# Refining a minibinder against a Bacillaceae thioredoxin

The target is a thiol-disulfide isomerase/thioredoxin from Bacillaceae. The site comprises an exposed β-strand, the loops around it, the target's N-terminus and parts of nearby helices.

Target sequence: MRLREGLPEFSPNLQWLNERVTREQLVGELPILVHFWSVSCHSCKGAMPIMNYWNEKYNGKLNIVSVHMPRTIQDVDVQMIQTISRQLNIQHPICLDHHLEVTKTYQNRFVPSYFLFDKKGLLRHYQSGENGMRMLENKLIRMMDE

The binder is a 76-residue miniprotein that lays its second strand alongside the target's strand and rests its first helix on the neighboring surface.

Starting design: MIIRKLDREEAFEIMEEVMEEFEREAEDGDISNASFIITEDDDDDDTFILVIDAGDEQYRTLYAILERIMRRRRRA

Co-folded model of the target and the binder:
């Protein structure tokens, strides 16, 4: 799998909400949680408060990046994504993967899904679906203490 | 719940094969009700642990698919 070589670069052509980040900015000091979601995904939106909570709780100890993965053509509406992102109070960086480039690189099939990289950018944990958030939090806590 | 220790180098490929075969073989092909986890084995640097959490309807099919894939890979 290409991810075993480390956290991939984000194409410079991607559109972002809140903040643009690069691989160089993310790798080095902190673990990185890359999170896939879609505005059309009910369970993804239900899980977003957990992402917001971790972004606040682990501020300075964890980098969270959300990738918006469209599931239909209707999901590529930037204004709709902005509106829902504001309603969900998302403060961390959001990459808009309109052309599924990030999705293809990760070979991601489902939302929500979570890819946890250590500070060296090596993949340590993958998870999809609604369950397992306690296990994910336990893993990222252990990685923050490394 | 299905729990399997896998070679670190194969774990993601095996998971992807399970997902692909389930989508092909299941009547509706919908795997969204299942949760997949791949995480490091704390005791062995060369091992990942695959966890599949699925409802009763999907469990037997996912288990059979995983066992078939593992059998094929061991014979190579």
């Amino acid at each position: 799998m290409r991810l075993r070589e480390g956290l991939p670069e984000f194409s410079p052509n991607l559109q972002w909400l809140n903040e643009r980040v690069t691989r160089e900015q993310l790798v080095g000091e902190l673990p990185i949680l890359v999170h896939f979601w879609s505005v059309s995904c009910h369970s993804c939106k239900g899980a977003m408060p957990i992402m917001n909570y971790w972004n606040e709780k682990y501020n300075g100890k964890l980098n969270i990046v959300s990738v918006h993965m469209p599931r239909t053509i209707q999901d590529v509406d930037v204004q709709m994504i902005q509106t829902i992102s504001r309603q969900l109070n998302i403060q961390h960086p959001i990459c808009l993967d309109h052309h599924l480039e990030v999705t293809k690189t990760y070979q991601n099939r489902f939302v929500p899904s979570y890819f946890l990289f250590d500070k060296k950018g090596l993949l340590r944990h993958y998870q999809s679906g609604e369950n397992g958030m306690r296990m994910l939090e336990n893993k990222l806590i252990r990685m923050m203490d490394e | 719940m299905i729990i399997r220790k896998l070679d670190r180098e194969e774990a993601f490929e095996i998971m992807e094969e399970v997902m692909e075969e389930f989508e092909r073989e299941a009547e509706d092909g919908d795997i969204s009700n299942a949760s997949f986890i791949i995480t490091e084995d704390d005791d062995d640097d060369d091992t990942f642990i695959l966890v599949i959490d699925a409802g009763d309807e999907q469990y037997r099919t996912l288990y059979a698919i995983l066992e078939r894939i593992m059998r094929r890979r061991r014979r190579a």

All structures are computed, and each substitution's effect is inferred from them rather than measured. Every variant is made from, and compared with, the best design so far, called the current lead.

## 1. Tyrosine in place of Phe48

Phe48, on the binder's third strand, only grazes the target's Leu123 and Arg124. Once tyrosine takes its place, the predicted interaction is strengthened, and this variant becomes the current lead.

Tyr48 rests against the target's Leu3 and hydrogen-bonds to its backbone. The added hydroxyl probably helps secure the target's N-terminus, where Arg2 gains a salt bridge with the binder's Glu13.

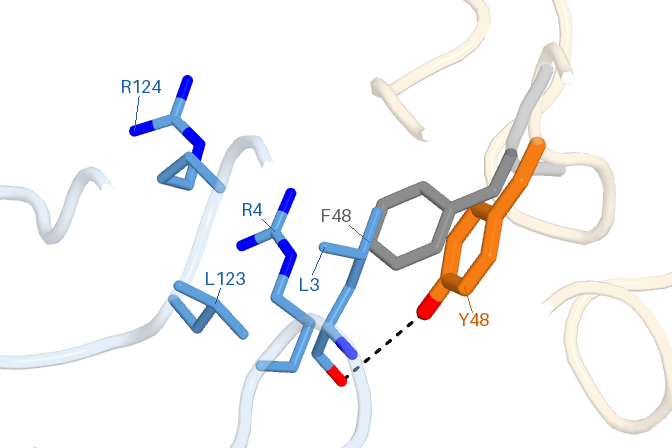
Tyrosine (orange) in place of Phe48 (gray), with the target's Leu3, Arg4, Leu123 and Arg124 in blue. Only one of the repeated predictions is pictured each time, with dashes for its possible hydrogen bonds; only those that persist from model to model count as bonds in the text.

## 2. Tyrosine in place of Glu13, arginine in place of Glu40, proline in place of Asp42

The binder's helical Glu13 and strand residue Glu40 form salt bridges with the target's Arg2 and Arg124, respectively. Its loop residue Asp42 brushes the target's Arg142. The computed call on this trio: far worse, so the lead stays.

No reliable binding arrangement emerges. Removing three acids near target arginines plausibly spoils the charge match, though no single substitution can be blamed.

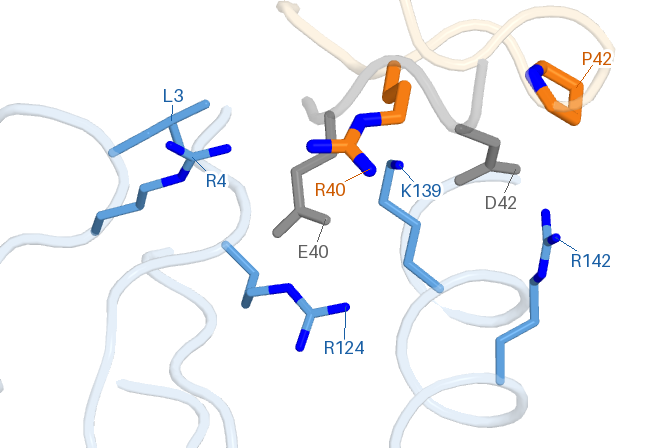
Arginine in place of Glu40 and proline in place of Asp42, with the target's Arg4, Arg124, Lys139 and Arg142.

## 3. Leucine in place of Ile38

Ile38, on the binder's second strand, touches the target's Leu3 and shares backbone hydrogen bonding with its Tyr126. Taken on its own, leucine appears to favor binding in the model, and it is carried forward.

Leu38 keeps those contacts and also packs against the target's Tyr126. Branching farther from the backbone may let the same hydrophobic volume reach the ring.

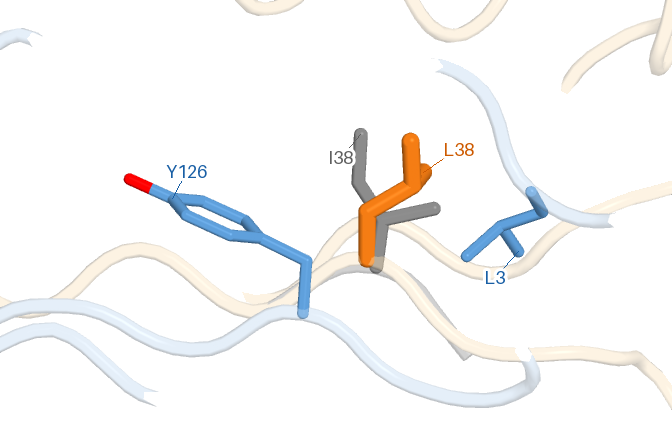
Leucine in place of Ile38, with the target's Leu3 and Tyr126.

## 4. Threonine in place of Ser35

Ser35, on the same binder strand, hydrogen-bonds to the target's backbone at Glu130 and Asn131. In silico, the threonine variant's affinity is on par with the current lead's, and it is not adopted.

Thr35 loses those bonds and only skims the target, suggesting that they contribute little.

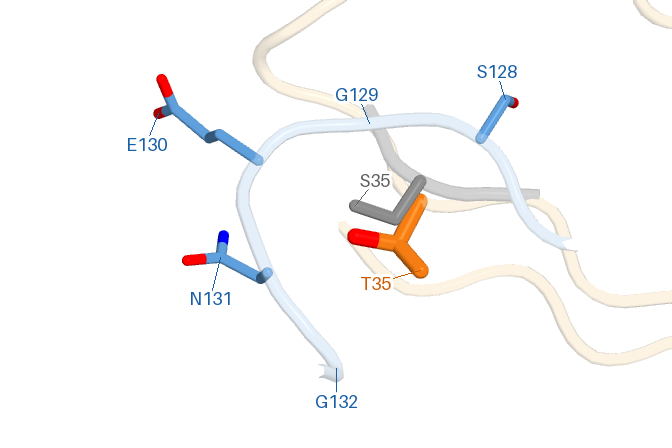
Threonine in place of Ser35, with the target's Ser128 through Gly132.

## 5. Glycine in place of Glu27, threonine in place of Ser35, valine in place of Ile37

The binder's loop residue Glu27 has no lasting target contact. Its Ser35 bonds as just described, and its strand residue Ile37 lies against the target's Gln127 and Met135. Once all three substitutions are made, the modelled interaction is strengthened, and all pass into the lead.

Val37 keeps the same partners, Thr35 makes only glancing contact, and Gly27 makes none that persists. Elsewhere, the binder's Ser32 gains hydrogen bonds to the target's Ser43 and Glu130, and its Phe36 meets the target's Phe110. Glycine may let the loop settle differently, but the gain belongs to the combination.

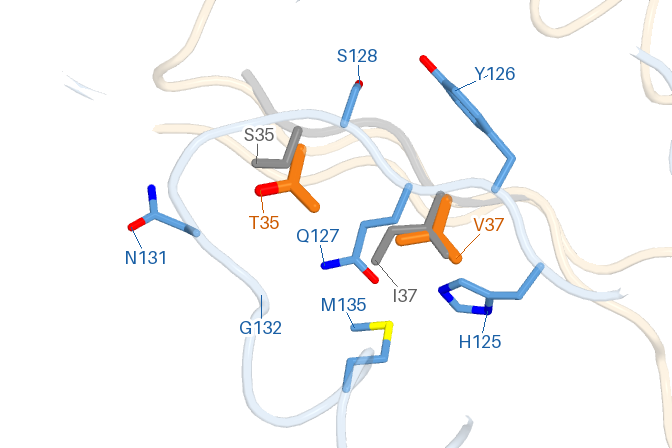
Valine in place of Ile37 and threonine in place of Ser35, with the target's Gln127, Asn131 and Met135.

## 6. Alanine in place of Phe36

The binder's strand residue Phe36 leans on the target's Phe110 and pairs with the backbone of its Ser128. The predicted call for alanine: worse, leaving the lead unchanged.

Backbone pairing survives, but the aromatic contact disappears. The binder's Phe22 now touches the target's Phe110, apparently without making up the loss.

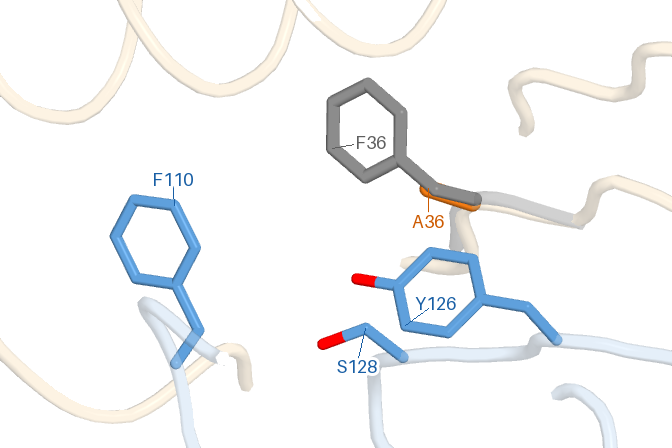
Alanine in place of Phe36, with the target's Phe110, Tyr126 and Ser128.

## 7. Histidine in place of Ala34

Ala34, in the loop before the binder's second strand, lightly touches the target's Ser128 and Gly129. Taken on its own, histidine is predicted to disfavor binding strongly, and it is discarded.

His34 gains a backbone hydrogen bond with the target's Glu130, while the binder's helix loses contacts with the target's Arg2, Gln107 and Arg109. The bulky ring may force the binder to sit differently.

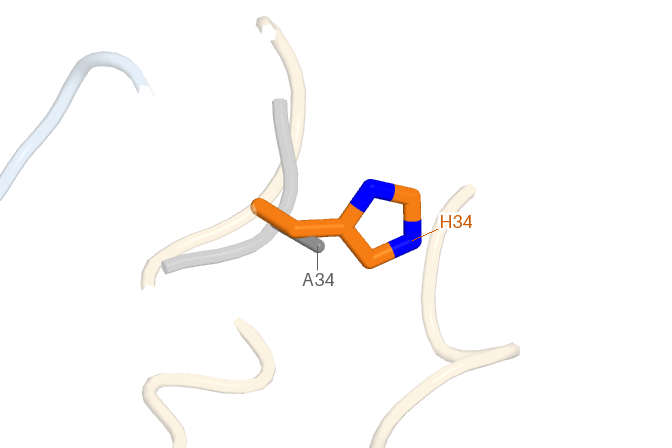
Histidine in place of Ala34, with no target residue near enough to be drawn.

## 8. Proline in place of Glu16

Glu16, within the binder's first helix, forms a salt bridge with the target's Arg109. In silico, the proline variant's affinity declines sharply, so the lead stands.

Pro16 makes no stable target contact. Proline removes both the charge and a backbone hydrogen-bond donor, probably distorting the helix, where Phe12 and Glu13 also lose contacts.

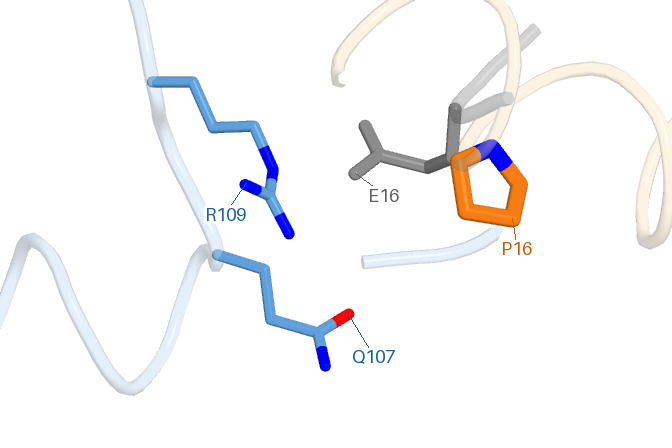
Proline in place of Glu16, with the target's Gln107 and Arg109.

## 9. Arginine in place of Glu13

The binder's helical Glu13 pairs with the target's Arg2. Once arginine is introduced, the predicted interaction is undermined, and glutamate is retained.

Arg13 puts a positive charge close to that same target arginine. Exchanging attraction for repulsion is the likely cost.

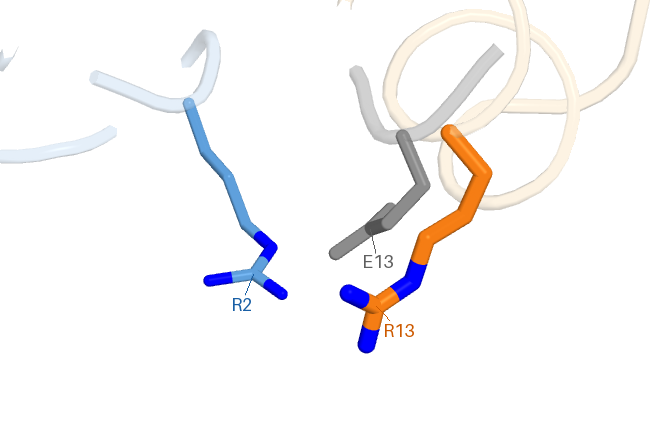
Arginine in place of Glu13, with the target's Arg2.

## 10. Tyrosine in place of Val37

The binder's strand residue Val37 nestles against the target's Gln127 and Met135. The computed call for tyrosine: far worse, so valine stays.

The binder can no longer be placed with confidence. Since isoleucine and valine both fit here, the space probably suits a compact aliphatic group better than a large ring.

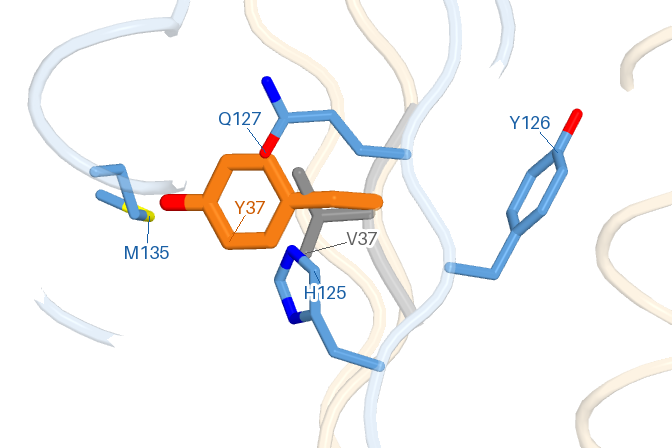
Tyrosine in place of Val37, with the target's His125, Tyr126, Gln127 and Met135.

## 11. Histidine in place of Glu16, methionine in place of Ser32, valine in place of Ala34

The binder's helical Glu16 pairs with the target's Arg109. In the binder's loop, Ser32 bonds to the target's Ser43 and Glu130, while Ala34 makes little contact. Taken together, the substitutions appear to disfavor modelled binding, and none is kept.

His16 loses the salt bridge, Met32 retains only the backbone bond to the target's Glu130, and Val34 adds no packing. The lost polar contacts may be responsible, though the effects cannot be separated.

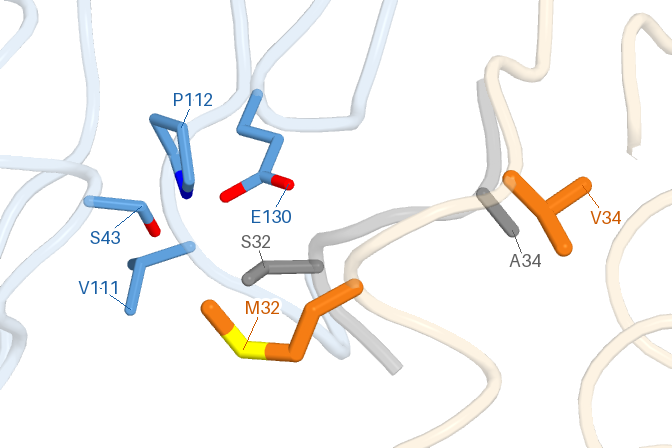
Methionine in place of Ser32 and valine in place of Ala34, with the target's Ser43, Val111, Pro112 and Glu130.

## 12. Threonine in place of Asp45

The binder's loop residue Asp45 hydrogen-bonds through its backbone to the target's Arg4. In silico, the threonine variant's affinity roughly matches that of the lead, which is retained.

Both Thr45 and the binder's Tyr48 let go of that arginine, while the binder's Glu40 gains a salt bridge to it. These changes may offset each other.

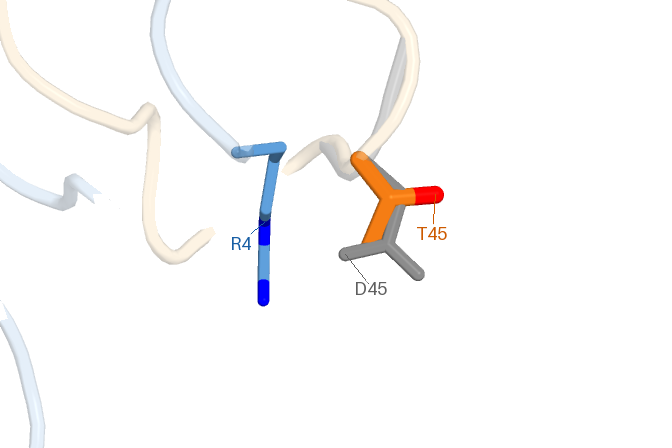
Threonine in place of Asp45, with the target's Arg4.

## 13. Alanine in place of Ile31 and Phe36, methionine in place of Ser32

The binder's loop residue Ile31 and strand residue Phe36 both contact the target's Phe110, and its Ser32 bonds to the target's Ser43 and Glu130. Once all three are replaced, the predicted interaction is severely undermined, and the variant is dropped.

Neither alanine reaches the target's Phe110, and Met32 loses serine's hydrogen bonds. The decline exceeds that with Ala36 alone, suggesting that the loop contacts matter too.

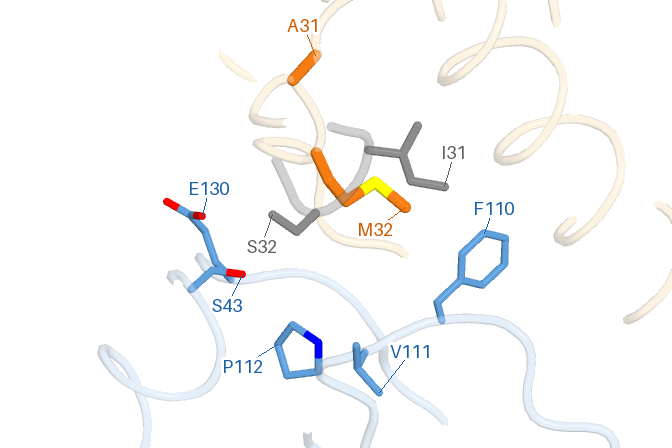
Methionine in place of Ser32 and alanine in place of Ile31, with the target's Ser43, Phe110 and Glu130.

## 14. Alanine in place of Phe12 and Phe36, proline in place of Asp45

The binder's helical Phe12 touches the target's Met1, Arg2 and Gln107. Binder residues Phe36 and Asp45 contact the target's Phe110 and Arg4, respectively. The predicted call on this set: worse, and the lead holds.

Ala12 touches only the target's Arg2, while Ala36 and Pro45 keep their backbone bonds. Losing the Phe36 ring could explain the result by itself, so the value of Phe12 remains uncertain.

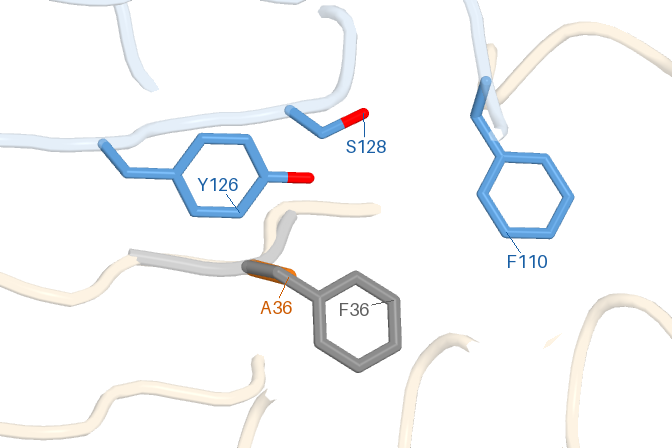
Alanine in place of Phe36, with the target's Phe110, Tyr126 and Ser128.

## 15. Phenylalanine in place of Glu23

The binder's helical Glu23 lies against the target's Arg109 and Phe110, forming a salt bridge with the arginine. Taken on its own, phenylalanine appears to disfavor computed binding and is not carried forward.

Phe23 touches only the target's Phe110. Aromatic packing seems a poor exchange for charge pairing here.

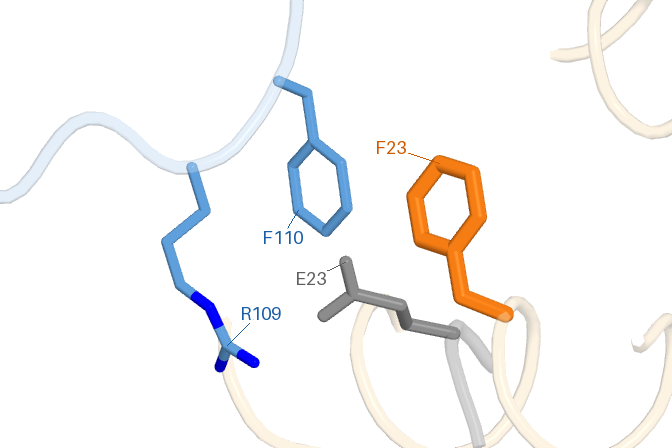
Phenylalanine in place of Glu23, with the target's Arg109 and Phe110.

## 16. Glutamine in place of Thr39

Thr39, on the binder's second strand, both hydrogen-bonds to and packs against the target's His125. In silico, the glutamine variant's affinity falls far below the lead's, so threonine remains.

Gln39 merely brushes the target's Arg124 and His125. Its longer side chain probably misplaces the polar group, and it lacks the β-branching that suits threonine to strands.

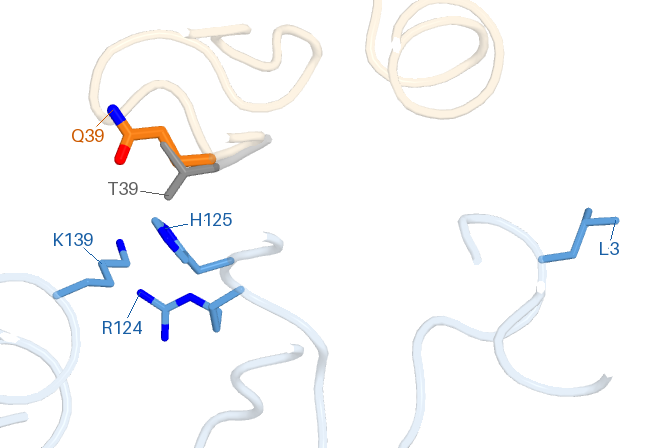
Glutamine in place of Thr39, with the target's Leu3, Arg124, His125 and Lys139.

## 17. Tyrosine in place of Thr35

The binder's strand residue Thr35 skims the target's Ser128, Asn131 and Gly132. Once tyrosine is substituted, the modelled interaction is undermined, and the variant is set aside.

Tyr35 adds packing against the target's Gln127, Asn131 and Gly132, while the binder's Glu40 trades the target's Lys139 for its Arg4. These contacts do not readily explain the decline.

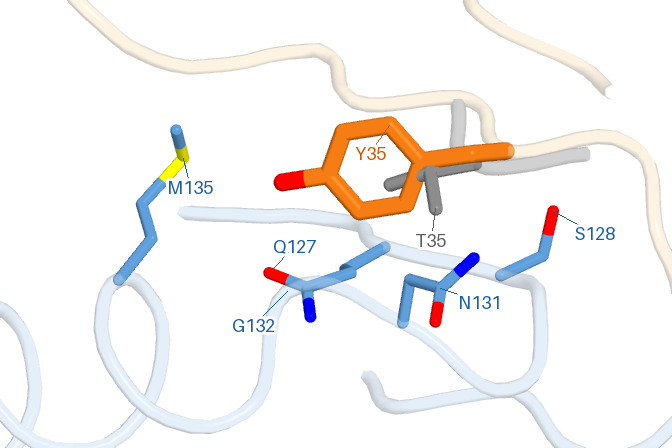
Tyrosine in place of Thr35, with the target's Gln127, Asn131 and Gly132.

## 18. Glutamine in place of Glu20

In the current lead, helical Glu20 rests against the target's Arg109 without a salt bridge. The predicted call for glutamine: no appreciable difference, so the lead is kept.

Gln20 packs in the same way, suggesting that charge is dispensable at this position.

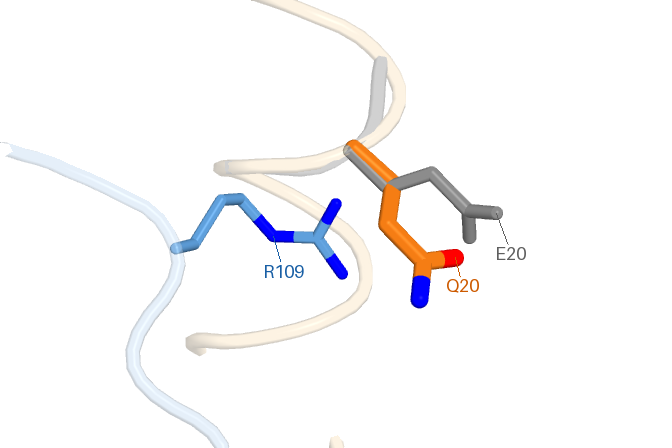
Glutamine in place of Glu20, with the target's Arg109.

## The resulting design

The best design overall is variant 5, predicted to bind far better than the start, with a confidently modelled interface. It carries glycine in place of Glu27, threonine in place of Ser35, valine in place of Ile37, leucine in place of Ile38 and tyrosine in place of Phe48.

Final sequence: MIIRKLDREEAFEIMEEVMEEFEREAGDGDISNATFVLTEDDDDDDTYILVIDAGDEQYRTLYAILERIMRRRRRA

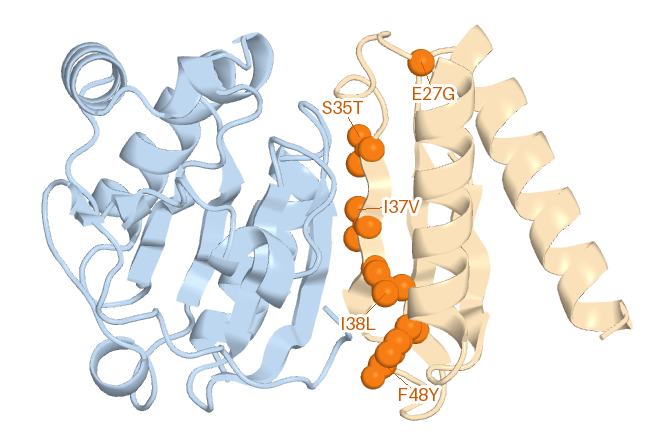
The whole final complex, with the target pale blue, the binder pale orange and side chains that differ from the start as orange spheres.

## What this target wants from a binder

The predictions favor a binder strand that pairs with the target's backbone at Tyr126 and Ser128. Along that strand, they prefer a small residue at 35, an aromatic ring at 36, a compact aliphatic group at 37, leucine at 38 and threonine at 39 to meet the target's His125. In the preceding binder loop, they favor a small residue at 34 and, on evidence from combined substitutions only, hydrophobic Ile31 and hydrogen-bonding Ser32.

Around this core, the models favor acids facing target arginines: the binder's Glu13 toward Arg2, its Glu16 and Glu23 toward Arg109 and, less certainly, its Glu40 toward Arg124. Tyrosine at binder position 48 adds a hydrogen bond to the target's N-terminal loop, while positions 20 and 45 tolerate the neutral polar residues tried.

The predictions argue against bulky rings at binder positions 34, 35 and 37, a long side chain at 39, proline within the helix, reduced packing around the target's Phe110, and reversing the charges that pair with its arginines.